Editing a nanobody against bacterial ribosome silencing factor

The target was bacterial ribosome silencing factor: MTDLSLQPYIDSIVSLLDEKKVEDIRTYFVAETSWMTDYVIVSTIKNSVHAKSVLVQLEQFFHKMDKSDVVYSHPRVTGDPNSGWIILDANSVVVHCLDDDSRNFYNIDALFEKQGNVHYF

The starting nanobody, numbered sequentially rather than by an antibody scheme, was: QVQLQESGGGLVQAGGSLRLSCAASGTLDRVRAMGWYRQAPGKEREFVAAITNLGRIKYADSVKGRFTISRDNAKNTVYLQMNSLKPEDTAVYYCAVDTYLALTENDASYWGQGTQVTVSS

Computed backbone of the complex, before any changes:
């Protein structure tokens, strides 16, 4: 792998998600097959209240990071807590938070397993 | 669900310039990257350039320093400024869009119809 300097960031995000009781957290290293990002984190949220809490915590986490062209301190957020699927795009790290129904419907883990190395947590 | 409208192709002398445009419409909330591929007669389609909604850019080695990709997120439009054109740049240029869900059965990359660029000696 060409650049593993992001692993401490990934570990911190996974720890945050685990503390917030987010489930089935999977990390995919995709830099060798995708030019668009280096890491994708996929996780399962329980409901809209849980999603809102997780979104706030993730935004606060990124906002505290040193400003960087690699991991943005103000990620682009797509979706909303009521939609069952939120994406936080911090450039070299993309975090997906989906409810169980959406995660199964889109089969999103299969996509990233094909594209990159799998980091089990 | 995504429609792409390309413009700006044509005939130009070697050393000249062209600017391609591609406007995206439809369901755009999950669009992450827009870019360009090209296909010369008898050759495989090849990557030219792409840009994410956060400004991460990649160029093919063959066009670095001569082509510039840019994006107007408000207009959902990507531009390819092609300078110092060579006869080898002659091809059909295709606009392409990738979503966060590219490669799933339910959502895939989208392609424009293509616009011809012809560079004469």
């Amino acid at each position: 792998m060409t650049d593993l300097s992001l692993q401490p960031y990934i570990d911190s995000i996974v720890s945050l998600l685990d503390e917030k009781k987010v489930e089935d957290i999977r990390t995919y290293f995709v830099a060798e097959t995708s030019w668009m990002t280096d890491y994708v984190i996929v996780s399962t949220i329980k409901n809209s209240v849980h999603a809102k809490s997780v979104l706030v915590q993730l935004e606060q986490f990124f906002h505290k990071m040193d400003k960087s062209d690699v991991v943005y301190s103000h990620p682009r957020v797509t979706g909303d807590p009521n939609s069952g699927w939120i994406i936080l795009d911090a450039n070299s790290v993309v975090v997906h938070c989906l409810d169980d129904d959406s995660r199964n419907f889109y089969n999103i883990d299969a996509l990233f397993e094909k594209q990159g190395n799998v980091h089990y947590f | 669900q995504v429609q792409l409208q390309e413009s700006g192709g044509g005939l130009v002398q070697a050393g000249g310039s062209l600017r391609l445009s591609c406007a995206a419409s439809g369901t755009l909330d999950r669009v992450r990257a827009m870019g360009w591929y090209r296909q010369a007669p008898g050759k495989e389609r090849e990557f030219v350039a792409a840009i994410t909604n956060l400004g991460r850019i990649k160029y093919a080695d063959s066009v670095k320093g001569r082509f510039t990709i840019s994006r107007d997120n408000a207009k959902n439009t990507v531009y390819l400024q092609m300078n110092s054109l060579k006869p080898e740049d002659t091809a059909v240029y295709y606009c392409a869009v990738d979503t966060y869900l590219a490669l799933t059965e339910n959502d895939a990359s989208y392609w424009g119809q293509g616009t011809q660029v012809t560079v004469s000696s």

All structures and binding effects here were computed, and only experiments could confirm them.

1. The first edit was A50->W, in CDR2, where the alanine rested against target W35. Predicted binding was essentially unchanged, and the starting design stayed in place. The tryptophan made no lasting contact with the target, so its much larger ring apparently found no useful way to stack on W35.

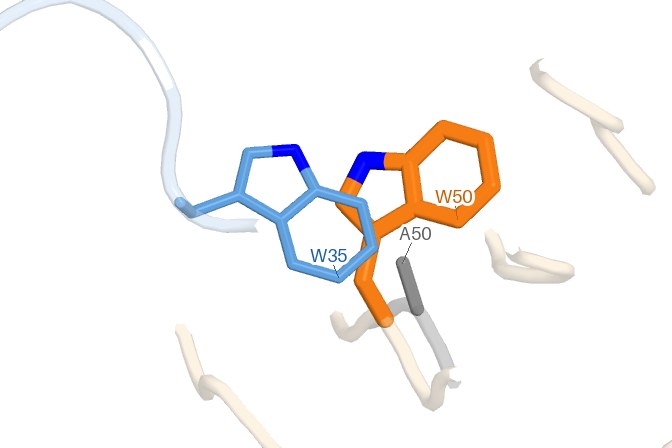
A50->W is shown with target W35, with the old side chain in gray, the new one in orange and the target in blue. Throughout, dashed lines are the polar contacts of just the one model drawn; a bond that most other predictions lack is treated as absent in the text.

2. This variant combined R32->T + L103->F + N106->Q. In CDR1, R32 had lain against target M36, hydrogen-bonded to the backbone of M36 and N91, and formed a salt bridge with D89. In CDR3, L103 had touched target L111 and Q115, while N106 had no consistent partner. The variant ranked worse than the start and was dropped. It could not be placed on the target with confidence, so there were no new contacts to interpret, and no single edit could be blamed.

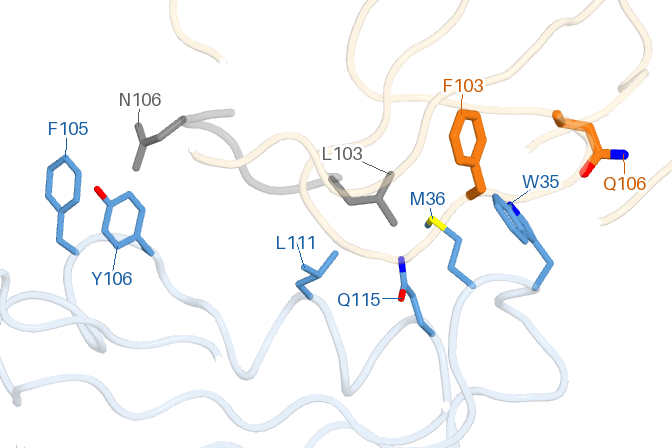
L103->F and N106->Q are laid onto the earlier design's pose, with target W35, M36, L111 and Q115 among the residues drawn.

3. T52->R replaced a CDR2 threonine that sat against target W35 and M36. Computed binding went down sharply, and the edit was discarded. No reliable bound arrangement emerged. A plausible reading is that a long, charged arginine could not fit where a compact side chain had met two hydrophobic residues.

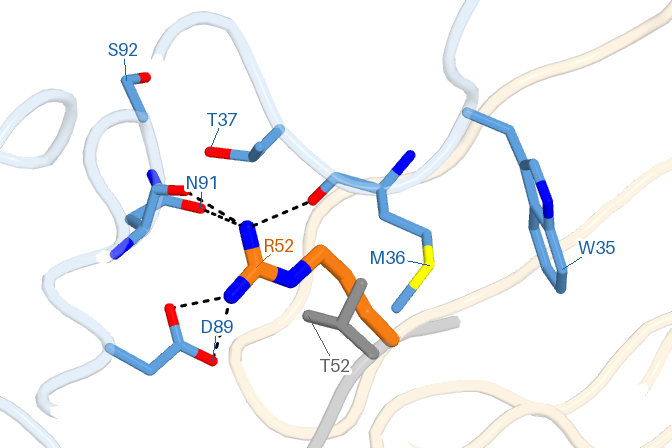
T52->R is shown with target W35, M36, T37, D89, N91 and S92.

4. N53->F changed the neighboring CDR2 residue, an asparagine lying against target R76. The variant scored above the start and became the best design so far. F53 kept the contact with R76, and hydrogen bonds appeared elsewhere: from the binder's D29 backbone to target T78, and from its V31 backbone and Y100 to target R76. An aromatic ring suits the flat, charged end of an arginine, and it may have steadied R76 for these other partners.

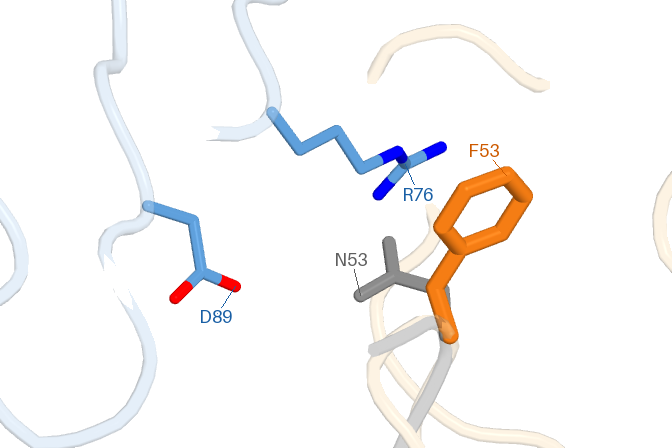
N53->F is shown with target R76 and D89.

5. With F53 carried forward, E105->T altered a CDR3 glutamate that only grazed target W35. Predicted binding was reduced, so E105 stayed. The threonine had no stable target contact. Binder T104 now touched target Q115, but the bond from binder D29 to target T78 disappeared, as did the contacts of binder R56 with target N91 and binder L103 with target S34. The cost was probably indirect, arising from a shift in how the loops sat.

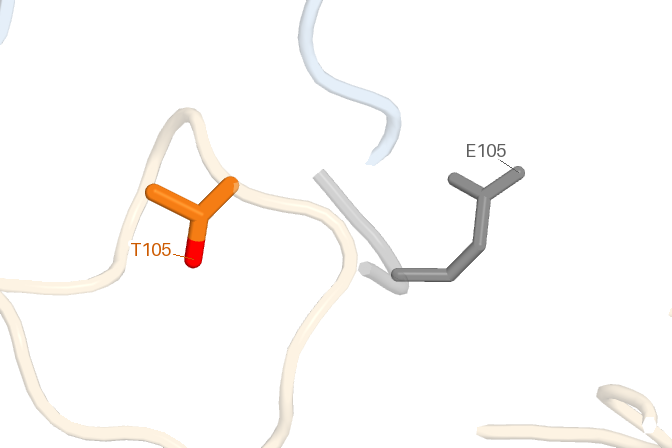
E105->T is shown with the old binder laid onto the new pose and no target residue near enough to draw.

6. L103->M replaced a CDR3 leucine that, in the best design so far, nestled among target V30, S34, F112 and Q115 and hydrogen-bonded to S34 through its backbone. The variant scored below that design and was set aside. Methionine touched only target L111. Binder D29 also lost its bond to target T78, and binder R56 no longer rested on target W35 and N91. Both side chains are hydrophobic, which suggests that leucine's branched shape mattered to the fit.

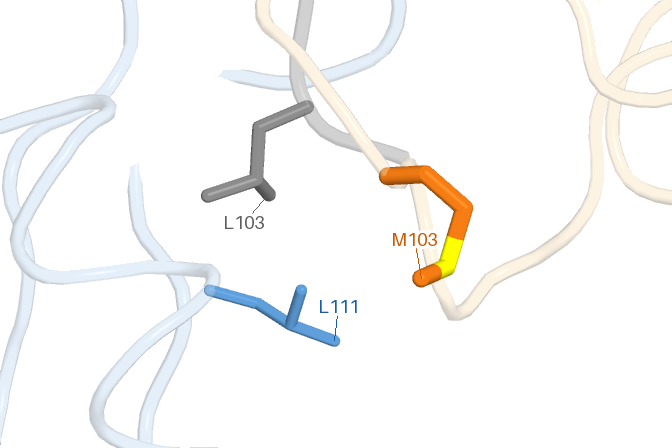
L103->M is shown with target L111, the old binder laid onto the new pose.

7. Next came R30->F + L54->G + D98->W, one edit in each CDR. R30 had leaned on target W85. L54 had touched target Y72, D89 and N91, with a backbone hydrogen bond to Y72, and D98 had just brushed target M36. Computed binding went up, and all three edits were carried forward. F30 lay against target G79, W85 and I87, G54 kept only the backbone bond, and W98 still hardly reached M36. Binder L28 gained a backbone hydrogen bond to target R76, while binder R56 lost its bond to the target M36 backbone and its contact with N91. Phenylalanine's fit to a nonpolar patch is a likely contributor, but it was never tested alone.

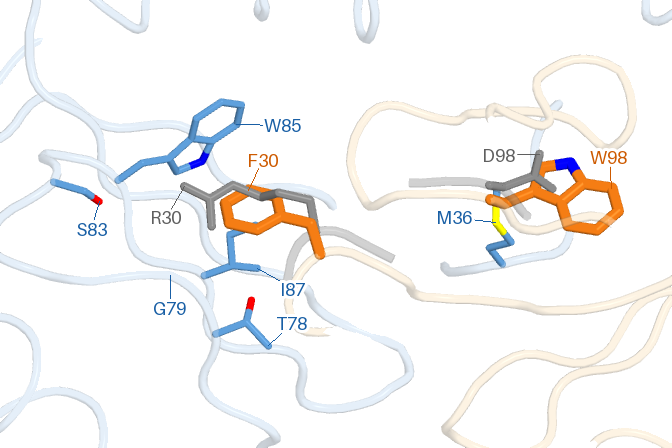
R30->F and D98->W are shown with target M36, T78, G79, S83, W85 and I87.

8. I51->V trimmed a CDR2 residue with only marginal contact to target W35. The variant ranked about level with the best design so far and was not kept. Valine's contact with W35 was just as faint, so the missing carbon had probably contributed little to the interface.

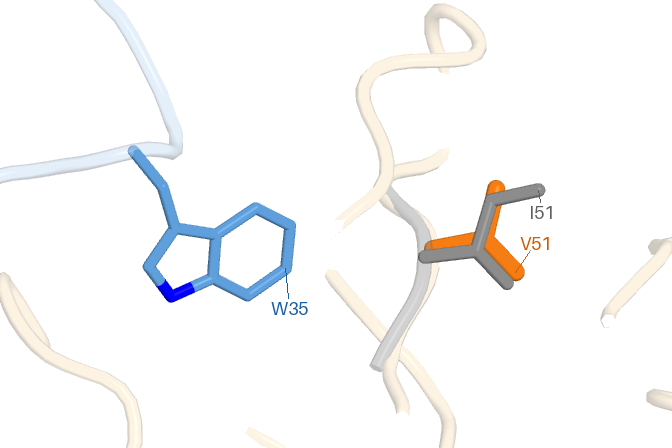
I51->V is shown with target W35.

9. R32->N changed the CDR1 arginine on its own. By this stage R32 lay against target M36 and T37 and hydrogen-bonded to T37 and the M36 backbone, without its original salt bridge to D89. The variant was expected to be a stronger binder and became the best design so far. N32 still touched M36 but made neither hydrogen bond, and binder A102 came into contact with M36 too. Perhaps the shorter side chain let CDR3 settle closer around that methionine, outweighing the lost bonds.

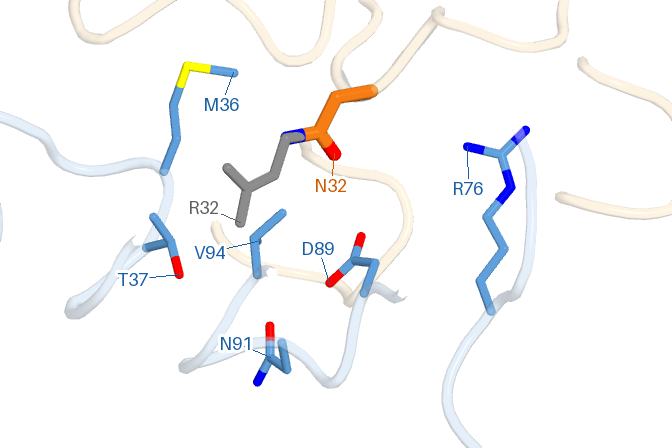
R32->N is shown with target M36, T37, R76, D89, N91 and V94.

10. G54->L put the original leucine back in CDR2, where glycine offered only a backbone hydrogen bond to target Y72. Predicted binding held steady, and G54 remained. Leucine kept that bond and again touched target Y72, D89 and N91. Binder R56 traded its packing on target W35 for N91, and binder L28 lost its bond to target R76. These gains and losses may have cancelled, and the tie suggests that glycine was not the main source of the gain in variant 7.

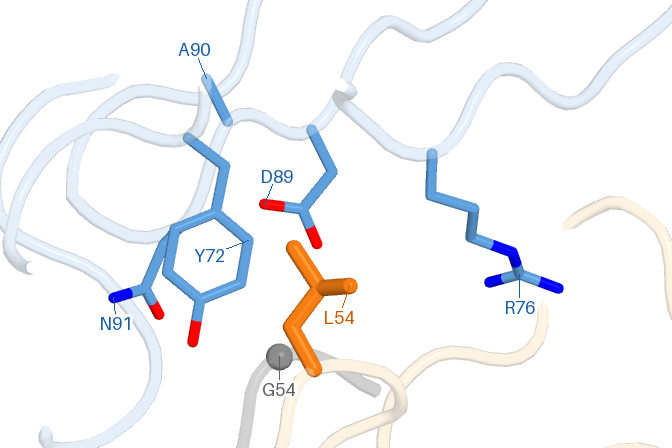
G54->L is shown with target Y72, R76, D89, A90 and N91.

11. D107->E lengthened an acidic CDR3 residue that had no regular partner on the target. Computed binding stayed about the same, so the edit was left out. Glutamate found no partner either, and binder A33 lost its contact with target W35 at no evident cost. A swap that preserved the charge at an unengaged position presumably had little to disturb.

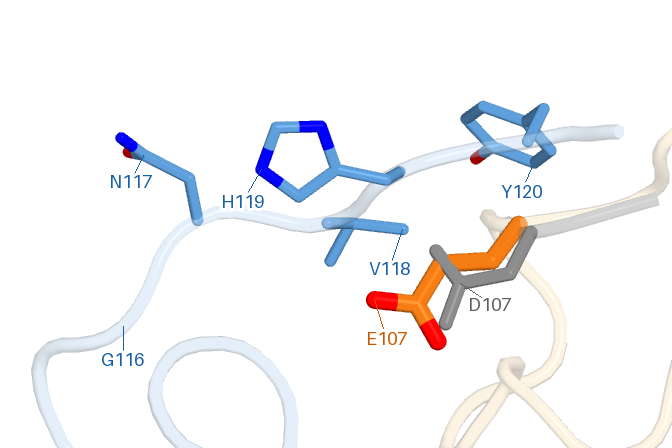
D107->E is shown with target G116, N117, V118, H119 and Y120.

12. N106->H changed the adjacent CDR3 asparagine, which also lacked a persistent target contact. This variant scored on a par with the best design so far and was not adopted. Histidine likewise failed to engage the target, suggesting that this side chain lay outside the working interface.

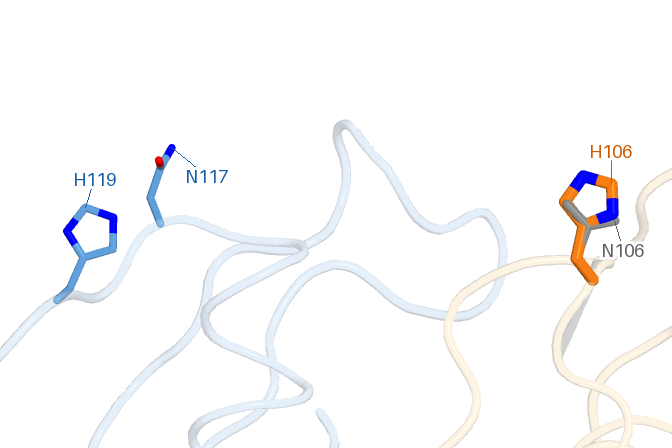
N106->H is shown with target N117 and H119.

13. I57->V shortened a CDR2 isoleucine that skimmed target W35. The ranking hardly moved, and I57 was retained. Valine kept the same glancing contact. As at binder position 51, the side chain seemed too peripheral for a small hydrophobic swap to matter.

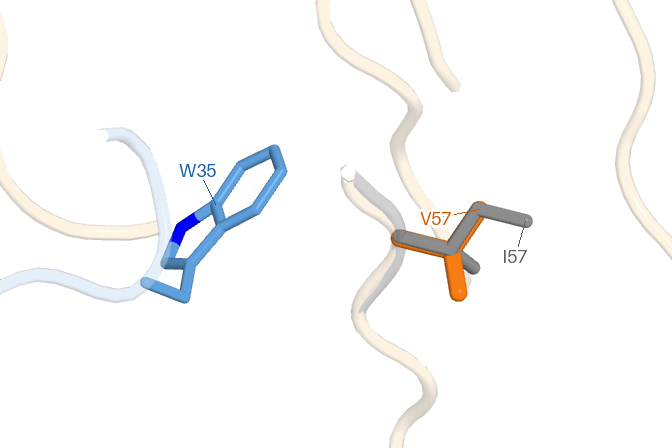
I57->V is shown with target W35.

14. Y100->D replaced a CDR3 tyrosine that hydrogen-bonded to target R76 and D89 and lay across I87, D89 and V94. Predicted binding was greatly reduced, and the tyrosine stayed. Aspartate still touched target I87 and formed a hydrogen bond to T78, but it placed a negative charge close to target D89. The backbone bonds from binder L28 and D29 to target R76 and T78 were lost as well. Losing the ring and its hydrogen bonds while adding charge repulsion probably explains the size of the drop.

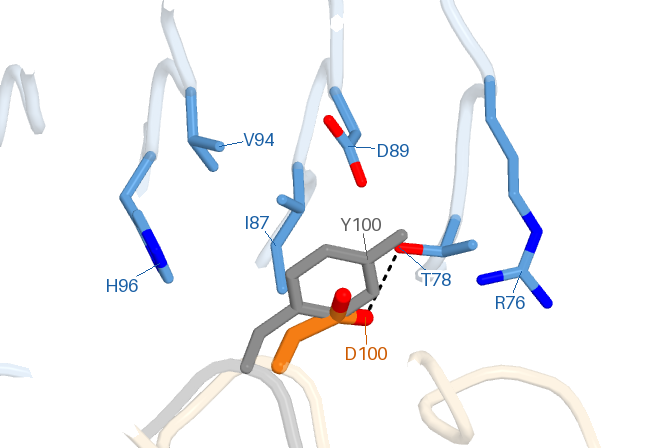
Y100->D is shown with target R76, T78, I87, D89, V94 and H96.

15. K58->L swapped out a CDR2 lysine that lay along target W35. There was no real change in computed binding, and K58 was kept. Leucine rested on W35 too, which implies that the contact depended on lysine's hydrocarbon stem more than on its charge.

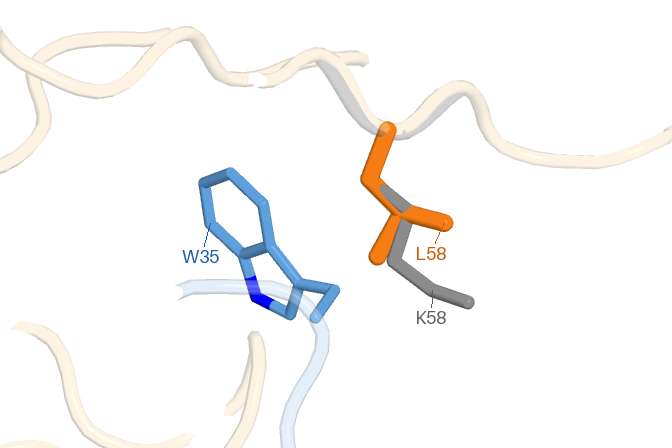
K58->L is shown with target W35.

16. N32->D put an acid in place of the CDR1 asparagine that touched target M36. The variant ranked alongside the best design so far, which kept N32. Aspartate preserved the M36 contact, although it sat near the like charge of target D89, and binder L28 lost its bond to target R76. The contacts do not explain why those drawbacks carried no clear penalty; possibly size mattered more here than charge.

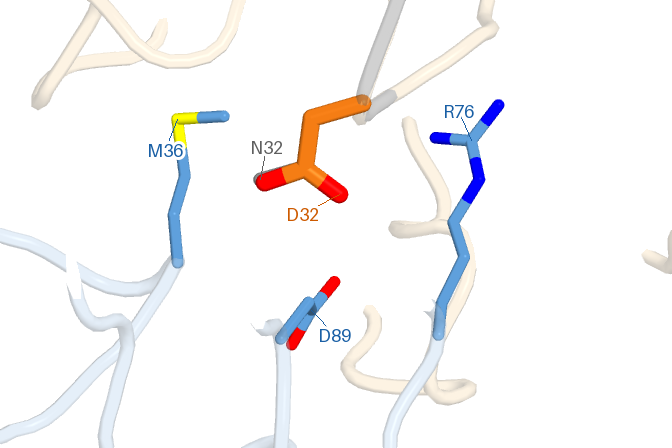
N32->D is shown with target M36, R76 and D89.

The best design overall was variant 9, carrying R30->F + R32->N + N53->F + L54->G + D98->W. It ranked far better than the start, and its interface was predicted with confidence.

Its sequence was: QVQLQESGGGLVQAGGSLRLSCAASGTLDFVNAMGWYRQAPGKEREFVAAITFGGRIKYADSVKGRFTISRDNAKNTVYLQMNSLKPEDTAVYYCAVWTYLALTENDASYWGQGTQVTVSS

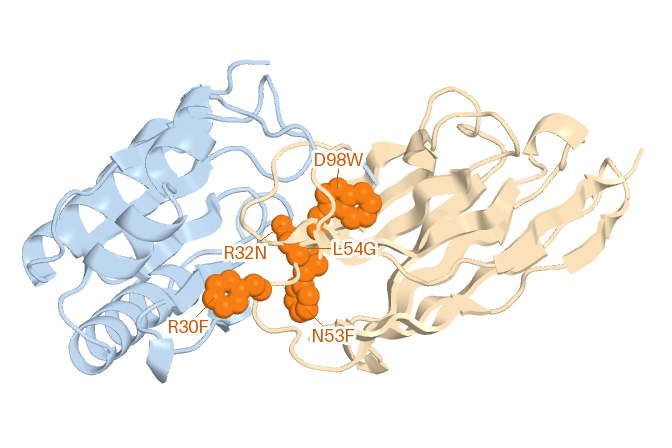
The whole final complex is shown with the target in pale blue, the binder in pale orange and the side chains that differ from the start as orange spheres.

For this target, the predictions favored covering its hydrophobic patches with side chains of a suitable shape. The clearest cases were in CDR3: tyrosine at 100, spanning target I87 and V94 while bonding to R76 and D89, and leucine at 103, fitted among target V30, S34, F112 and Q115. Phenylalanine was preferred to asparagine at binder position 53, against target R76. Phenylalanine at binder position 30 suited target W85 and I87, though its support came only from a combined edit.

Around target W35 and M36, the predictions favored compact binder residues: threonine at 52, and asparagine or aspartate at 32. The CDR1 backbone added hydrogen bonds to target R76 and T78. Binder R56, with its salt bridge to target D38, and binder L101, against target W85, I108 and L111, also looked central, but neither was edited.

The edits to avoid, going by predicted binding, were above all arginine at binder position 52 and aspartate at 100, followed by methionine at 103 and threonine at 105, even though E105 scarcely met the target. The single edits tried at binder positions 50, 51, 54, 57, 58, 106 and 107 were tolerated but brought no computed gain.